The target was ribosomal protein L7/L12 from Pseudomonas.

Target sequence: MHSDNPNYASENNLYAVWLDSVGPDLIAVIAAVRELTGLPFGDAKALVESAPVAIATEISKDTADWAKARLEQARAQASVRPS

Starting antibody Fv, numbered sequentially along each chain: VH: EVQLVESGGGLVQPGGSLRLSCAASGFTISDSWMNWVRQAPGKGLEWVGEILNKVLKYTTHYAESVKGRFTISRDDSKNSLYLQMNSLKTEDTAVYYCARGPNLGNKKPPPGIRKYPWGQGTTVTVSS VL: DIVMTQTPLSLSVTPGQPASISCKSSQSFLNGFADFLRNWVLQKPGQSPQRLIYEASKRDSGVPDRFSGSGSGTDFTLKISRVEAEDVGVYYCMQRSQYTTFGQGTKLEIK

The predicted pose of the binder on its target:
């Protein structure tokens, strides 16, 4: 699904999705990060435990928004920022 | 301008060693995973391995065909990537490219550069 | 290991005609969705490889809109709506899941 933000200036702007904080369920966040990144468990755990951290940068807005929603489904705090 | 430049290729006998370098300019490699990819004469692209960034503790992964013989390292302060190749075999003959990988895991990302360059390649020939 | 199988391995196309290249992975993603780690790469004659499509369907900067990528799961497709002489080269699908895998390549030639 494409972004529906009417103030979006260009299709080629790039974004980052941030894991701002892990929240109460570390295992669920690791699983979400594995889905988003394709990392094996140990690498995903290391990434999650380094929060606050940009999980991915230089990605499209619609991918960043989807990733944020997936992290929030795991009860993490996440944000989308320009990249 | 965003650029990767490989160097260090040459002719080497089977069983020998060679060290390749990749210098980046126009962007900072420190945030990126970095890859080595090779292409044997007349063949397709074959991934050799990767080195992750500092957040992921510079973890390395290798294709099975080179595991145990090749070692990838990086020096972020020199904006450079390296490939140490030991116990070379004739099937390692190829053009070796370094390439920028994804930016996964970053505590302080710089502005995006929108380019994912591949280097021009450096040729390694392993023959007796 | 994940194997990426491209079909066809060679295409000879009259200028102005469409082309389609298929890429199939040997297994689906174990962790669900990772489309943003799926790319198409073009190697023009005598040149280094260059990224053409990222996130399965997004054109890289400077890529003409006659190129489109699609697909999900195990199946991906690159289409060129009207082939031009400058499109000759070898096209590779690639993905990163546990490690990076390239397809065998599809050589596109002008008939």
């Amino acid at each position: 699904m494409h972004s529906d933000n009417p103030n979006y200036a260009s299709e080629n702007n790039l974004y980052a999705v941030w894991l701002d904080s892990v929240g109460p369920d570390l295992i669920a966040v690791i699983a979400a990060v594995r889905e988003l990144t394709g990392l094996p468990f140990g690498d995903a755990k290391a990434l999650v435990e380094s929060a606050p951290v940009a999980i991915a940068t230089e990605i499209s807005k619609d991918t960043a928004d989807w990733a944020k929603a997936r992290l929030e489904q795991a009860r993490a705090q996440a944000s989308v920022r320009p990249s | 301008e965003v650029q990767l430049v490989e160097s260090g290729g040459g002719l080497v006998q089977p069983g020998g060693s060679l060290r390749l370098s990749c210098a980046a300019s126009g962007f900072t490699i420190s945030d990126s995973w970095m890859n080595w990819v090779r292409q044997a004469p007349g063949k397709g692209l074959e991934w050799v391995g990767e080195i992750l960034n500092k957040v992921l503790k510079y973890t390395t992964h290798y294709a099975e065909s080179v595991k145990g013989r090749f070692t990838i390292s990086r020096d972020d302060s020199k904006n450079s990537l390296y490939l140490q190749m030991n116990s070379l075999k004739t099937e390692d003959t190829a053009v070796y490219y370094c390439a920028r990988g994804p930016n996964l895991g970053n505590k302080k990302p710089p502005p995006g550069i929108r380019k994912y360059p591949w280097g021009q390649g450096t040729t390694v020939t392993v023959s007796s | 290991d994940i194997v990426m199988t491209q079909t066809p391995l060679s295409l000879s196309v009259t200028p102005g005609q469409p082309a389609s290249i298929s890429c199939k992975s040997s297994q689906s993603f174990l962790n669900g969705f990772a489309d943003f780690l799926r790319n198409w790469v073009l190697q023009k004659p005598g040149q280094s490889p260059q990224r053409l499509i990222y996130e399965a369907s997004k054109r890289d900067s400077g890529v003409p809109d006659r190129f489109s990528g699609s697909g999900s799961g195990t199946d991906f497709t690159l289409k060129i709506s009207r082939v031009e002489a400058e499109d000759v080269g070898v096209y590779y699908c690639m993905q990163r899941s546990q490690y990076t895998t390239f397809g065998q390549g599809t050589k596109l030639e002008i008939k």

Nothing was measured at the bench, and every structure and outcome described here is a computed prediction.

Trial 1 combined heavy-chain V55T/R114W with light-chain N31R. V55 had grazed target L47, S50 and V53, R114 had rested on target L14, and N31 on target E35. The result was a poorer predicted binder, so the starting sequence remained the working design. T55 kept the same faint contacts and W114 spread over target S10, E11, N12 and L14, while R31 left E35. The wider tryptophan contact apparently did not offset costs elsewhere, though no swap was isolated.

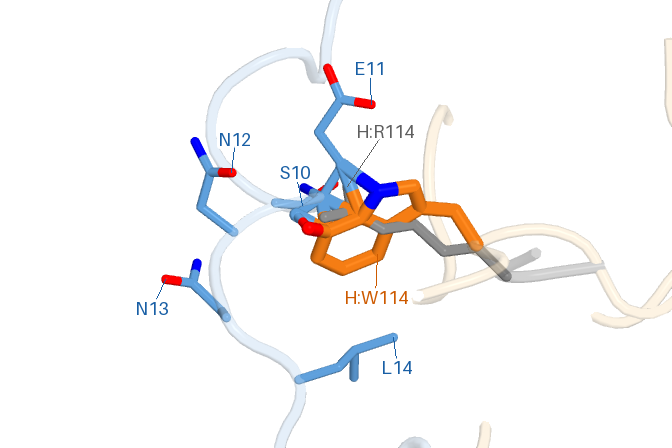
Heavy-chain R114W beside target S10 to L14, with the old side chain gray, the new one orange and target residues blue. Each close-up shows one of several predicted models, with close polar atoms joined by dashes; some don't hold up in repeat predictions, and the text doesn't count them.

Trial 2 made heavy-chain W33Y/R100L and light-chain L37V. W33 had lain against target L39, R100 had formed a salt bridge with target E58, and L37 had brushed target T37. The calculation strongly disfavored the set. The pose shifted, Y33 only skimmed target L39 and L47, and L100 found no stable partner. Heavy-chain N103 also lost hydrogen bonds to target T57 and E58. Removing the positive charge opposite E58 was a plausible cause.

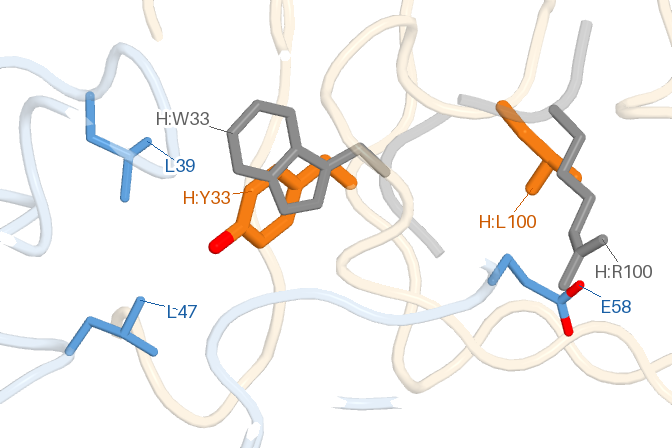
Heavy-chain W33Y/R100L with target L39, L47 and E58.

Trial 3 was a single swap in CDR-H3, heavy-chain G105V. The glycine had hydrogen-bonded, backbone to backbone, with target strand residues A54 and I55. The variant was far inferior by the score. The antibody moved, V105 held no lasting contact, and its neighbors L104 and N106 lost their hold on the target. A branched side chain probably could not fit where the loop ran so close to the strand.

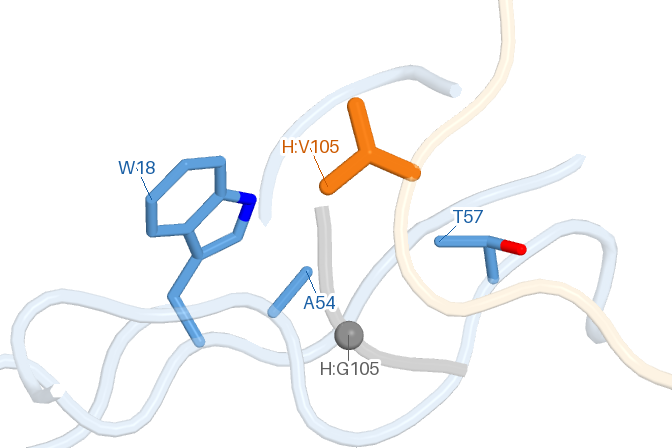
Heavy-chain G105V with target W18, A54 and T57, the old binder laid onto the new pose.

Trial 4 paired heavy-chain K107W/I113K with light-chain Q98L. K107 had hydrogen-bonded to the backbone of target S50 and P52 and leaned on V53. The I113 backbone had bonded to target E58, and Q98 had just reached target G38. These swaps were computed to be highly unfavorable. In a displaced pose, W107 lay on target E58, K113 had no consistent partner, and L98 made only glancing contacts. Heavy-chain N103 lost bonds to target T57 and E58. The lysine at 107 may have helped keep the loop in register.

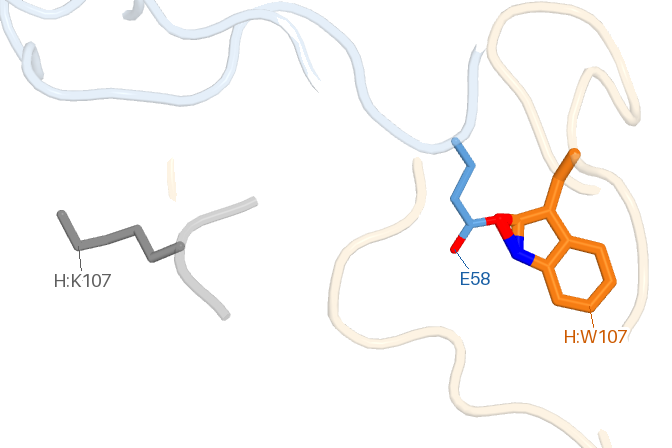
Heavy-chain K107W with target E58, the old binder superposed on the new pose.

Trial 5 introduced heavy-chain N106P and light-chain N31P/Y99G. N106 had paired its backbone with target A54, N31 had touched target E35, and Y99 had made no regular contact. The calculation disfavored the combination. Both prolines merely grazed the former partners, G99 stayed out of contact, and heavy-chain K107 lost its bonds to target S50 and P52. New contacts arose elsewhere, including light-chain Q98 with target G38 and P40. Proline lacks a backbone NH and restricts the chain, which likely spoiled the strand pairing at 106.

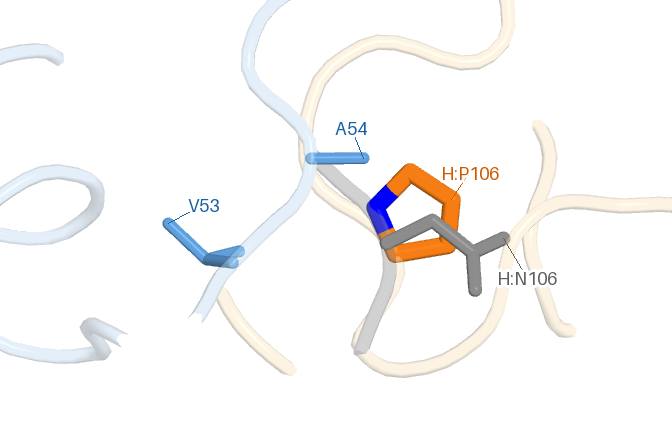
Heavy-chain N106P next to target V53 and A54.

Trial 6 tested heavy-chain N103Y/R114Y with light-chain R96L. N103 had paired with the backbone of target T57 and also hydrogen-bonded to T57 and E58. R114 had contacted target L14, and R96 had skimmed target G38. This was a much poorer predicted binder. No reliable pose emerged, so new contacts could not be read. A bulky ring at the closely bonded position 103 was one possible cause.

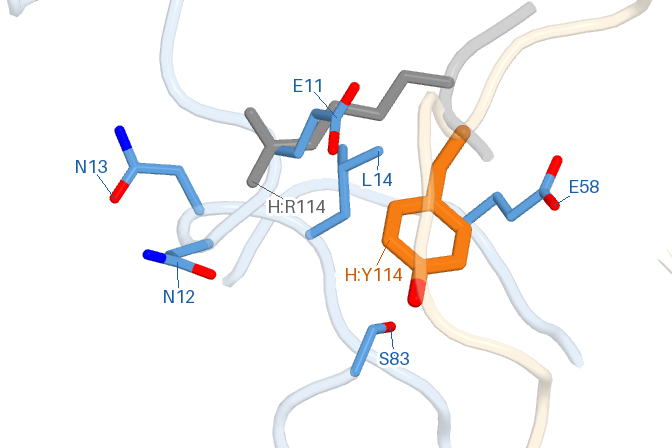
Heavy-chain R114Y with target E11 to L14, E58 and S83.

Trial 7 brought in heavy-chain N103D/G112F and light-chain S97A. N103 had bonded to target T57 and E58, while G112 had lightly touched target E58 and S83, and S97 target T37 to L39. By the score, the variant was greatly inferior. Its placement on the target was uncertain. An aspartate beside target E58 might have been repelled, although crowding by F112 was also possible.

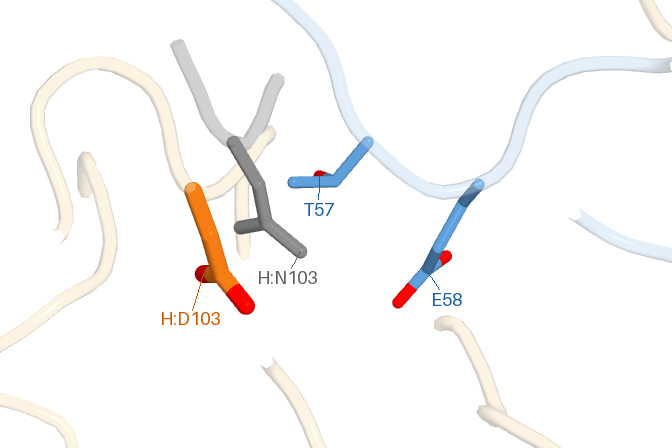
Heavy-chain N103D with target T57 and E58.

Trial 8 joined heavy-chain V55R/L56G, in CDR-H2, to light-chain S97Q. L56 had nestled against target L39 and L47, whereas V55 and S97 had made only marginal contacts. The set was heavily disfavored by the calculation, and the complex could not be modelled with confidence. Glycine removed a side chain that had covered a hydrophobic patch, but its share of the loss could not be separated.

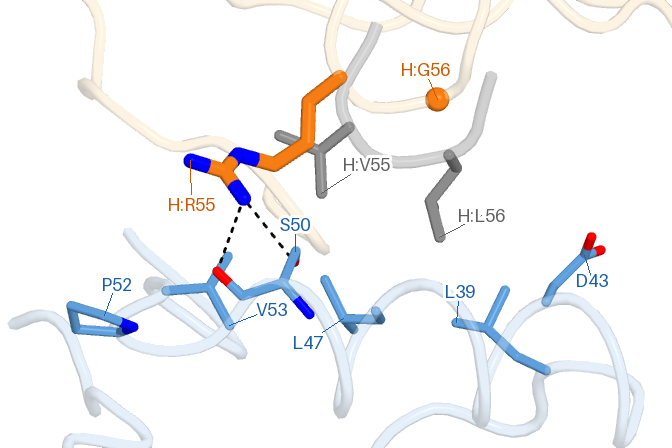
Heavy-chain V55R/L56G with target L39, D43, L47, S50, P52 and V53.

Trial 9 took heavy-chain V55R alone, replacing the valine that had sat loosely by target L47, S50 and V53. The swap was computed to be very unfavorable. Yet R55 hydrogen-bonded to S50 and lay against V53, so the contacts did not explain the result. It did suggest that this arginine could account for much of the previous trial's loss.

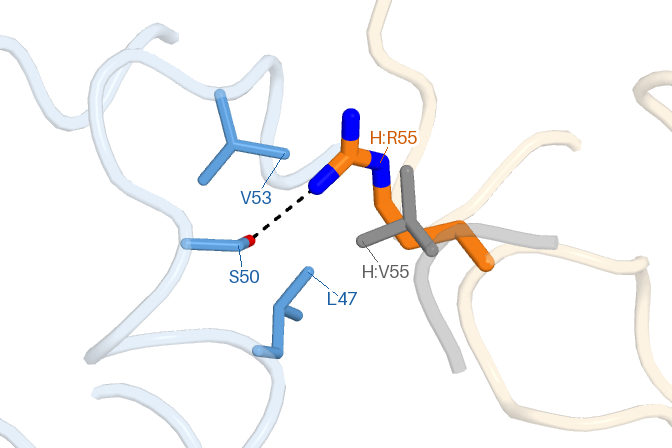
Heavy-chain V55R beside target L47, S50 and V53.

Trial 10 made light-chain N31S in CDR-L1, where the asparagine had rested on target helix residue E35. The score was essentially level, and the swap was not kept. S31 still touched E35 and added a hydrogen bond to its backbone. Either small polar residue seemed adequate there.

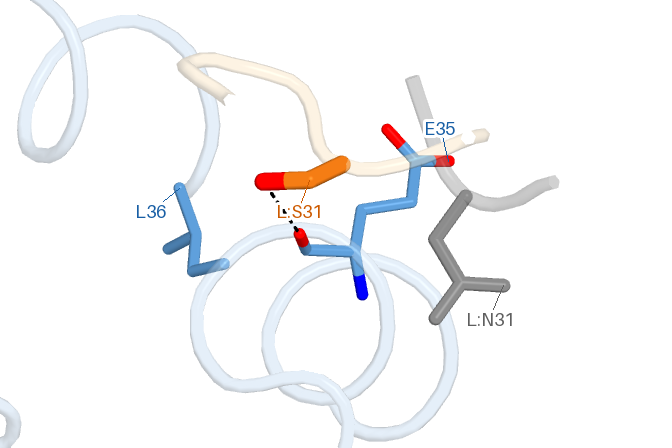
Light-chain N31S with target E35 and L36, the old binder overlaid on the new pose.

Trial 11 combined heavy-chain V55L/G112N with light-chain K58Y. V55 and G112 had been at the fringe of the interface, and K58 had formed a salt bridge with target D62. The variant was inferior to the working design by the score. L55 settled against target L47 and S50, N112 brushed target L14, and Y58 lay on target S60. The added packing may have been worth less than the lost charge pair.

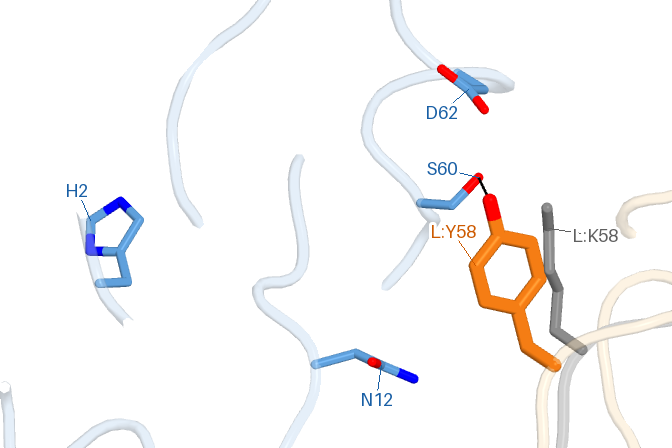
Light-chain K58Y with target H2, N12, S60 and D62.

Trial 12 changed CDR-H3 by heavy-chain N103S/G105S/N106S. The old residues had all paired with the target backbone, N103 at T57, G105 at A54 and I55, and N106 at A54. A poorer predicted binder resulted. The serines preserved most of the pairing, but S105 lost the bond to I55 while touching target L47, and heavy-chain Y116 lost its bond to target E58. Together with G105V, this hinted that even a small side chain at 105 disturbed the loop.

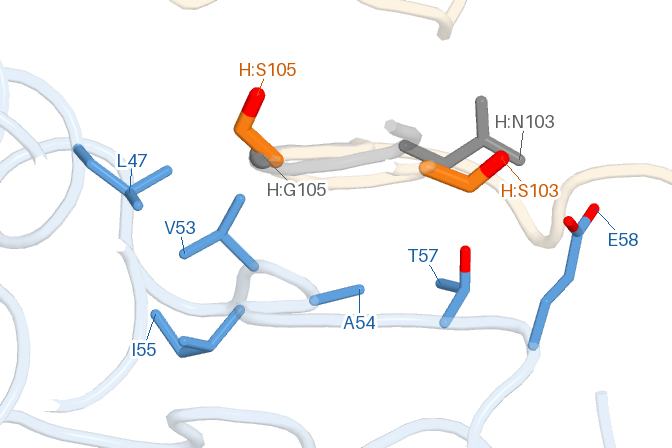
Heavy-chain N103S/G105S with target L47, V53, A54, I55, T57 and E58.

Trial 13 was heavy-chain N106V alone. The asparagine had engaged target A54 through a main-chain hydrogen bond. The calculation favored the swap, and it entered the working design. V106 kept that bond and added side-chain packing against target T57, while light-chain F33 gained contact with target A67. Valine suits an extended backbone and, unlike proline, retains its NH, so it probably reinforced the strand pairing.

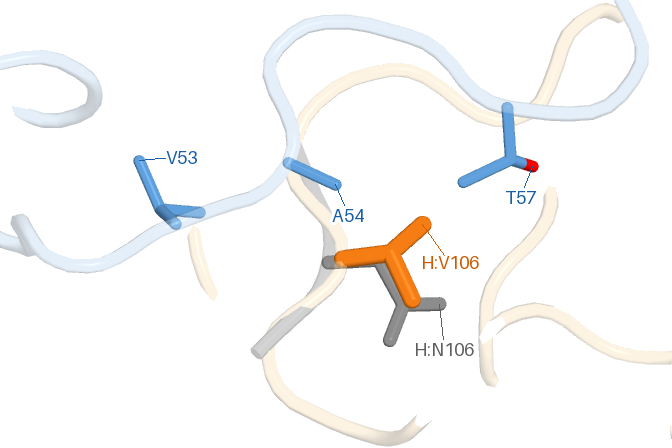
Heavy-chain N106V beside target V53, A54 and T57.

Trial 14 made light-chain F36M in CDR-L1. In the updated working design, F36 had lain against target I59. The swap was computed to be about neutral and was left out. M36 reached target L36, I59 and T63, but light-chain F33 lost contact with target T63 and A67. A flexible hydrophobic residue apparently redistributed the packing without improving it.

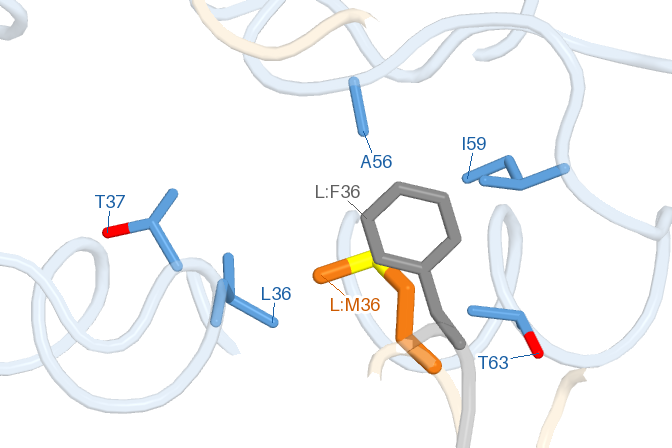
Light-chain F36M with target L36, T37, A56, I59 and T63.

Trial 15 tested light-chain Y54F, at a framework position that had only grazed target L14. The calculation showed no clear preference, so the tyrosine stayed. F54 sat more closely against L14, but neither that contact nor the missing hydroxyl seemed to matter much.

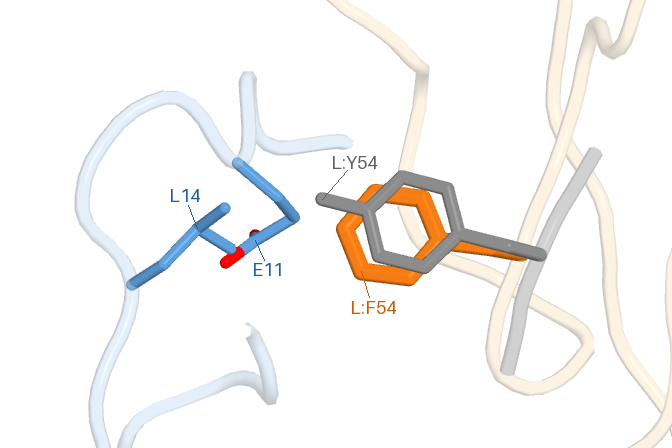
Light-chain Y54F near target E11 and L14.

Trial 16 introduced heavy-chain L104I/I113V/R114H, all in CDR-H3. L104 had contacted target T37 and A56, and I113 now only skimmed target E58. R114 had lain on target N12 and L14 and bonded to the backbone of S83. The variant was superior by the score and became the working design. I104 kept T37, H114 kept L14, and the V113 backbone hydrogen-bonded to E58. Since several contacts were lost, the gain was not fully explained. The smaller residues at 113 and 114 may have let the loop settle against E58, but no single swap could be credited.

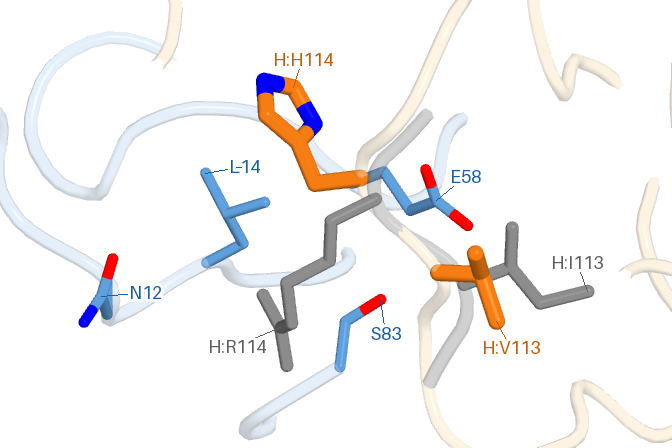
Heavy-chain I113V/R114H with target N12, L14, E58 and S83.

Trial 17 paired heavy-chain R100K/H114A with light-chain F36D. R100 had formed its salt bridge with target E58, H114 had covered target L14, and F36 had packed against target A56, I59 and T63. The set was computed to be unfavorable and was dropped. K100 preserved the salt bridge, but A114 scarcely reached L14, D36 had no persistent contact, and light-chain F33 moved off target W66 toward V17, T37 and I55. Placing a carboxylate at a largely nonpolar patch was a likely cost, as was trimming the side chain at 114.

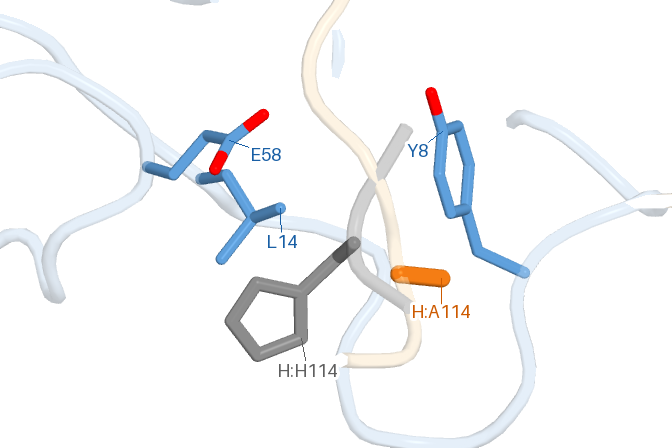
Heavy-chain H114A with target Y8, L14 and E58.

The best design overall was that of trial 16, carrying heavy-chain L104I/N106V/I113V/R114H and an unchanged light chain. It was a far better predicted binder than the start, with a confidently modelled interface.

Final sequence: VH: EVQLVESGGGLVQPGGSLRLSCAASGFTISDSWMNWVRQAPGKGLEWVGEILNKVLKYTTHYAESVKGRFTISRDDSKNSLYLQMNSLKTEDTAVYYCARGPNIGVKKPPPGVHKYPWGQGTTVTVSS VL: DIVMTQTPLSLSVTPGQPASISCKSSQSFLNGFADFLRNWVLQKPGQSPQRLIYEASKRDSGVPDRFSGSGSGTDFTLKISRVEAEDVGVYYCMQRSQYTTFGQGTKLEIK

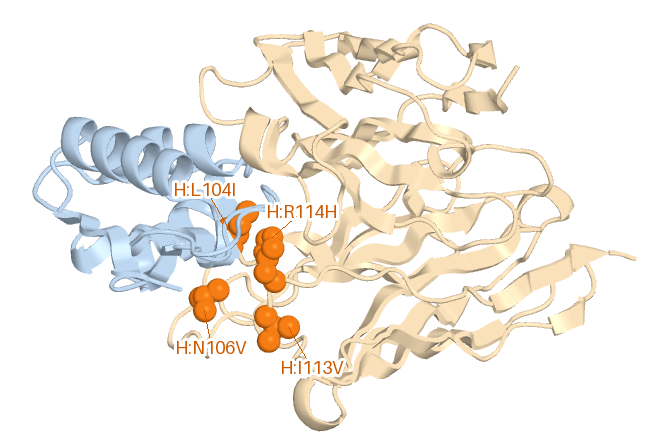
The whole final complex, with the target pale blue, the binder pale orange and side chains that differ from the start as orange spheres.

The predictions favored a binder whose CDR-H3 paired, backbone to backbone, with the target strand from A54 to T57. On the heavy chain, the preferred arrangement had asparagine at 103, a branched hydrophobic residue at 104, glycine at 105, valine at 106 and lysine at 107. Target E58 was met by a positive charge at heavy-chain 100 and by hydrogen bonds from heavy-chain N103, Y116 and the V113 backbone. Around this core, heavy-chain W33 and L56 covered the target L39 and L47 patch, and heavy-chain H114 covered target L14. Light-chain 33 and 36 supplied large hydrophobic side chains near target I59, T63 and W66, while light-chain E55 bonded to target S60 and T63, and light-chain K58 paired with target D62.

The clearest things to avoid were valine at heavy-chain 105 and arginine at heavy-chain 55, each tested alone. Combined swaps also argued, less directly, against proline in the paired segment, bulk or negative charge at heavy-chain 103, an acid at light-chain 36, and removal of either salt bridge. Extra contacts alone were a poor guide, and the calculation favored modest swaps that left the strand pairing intact.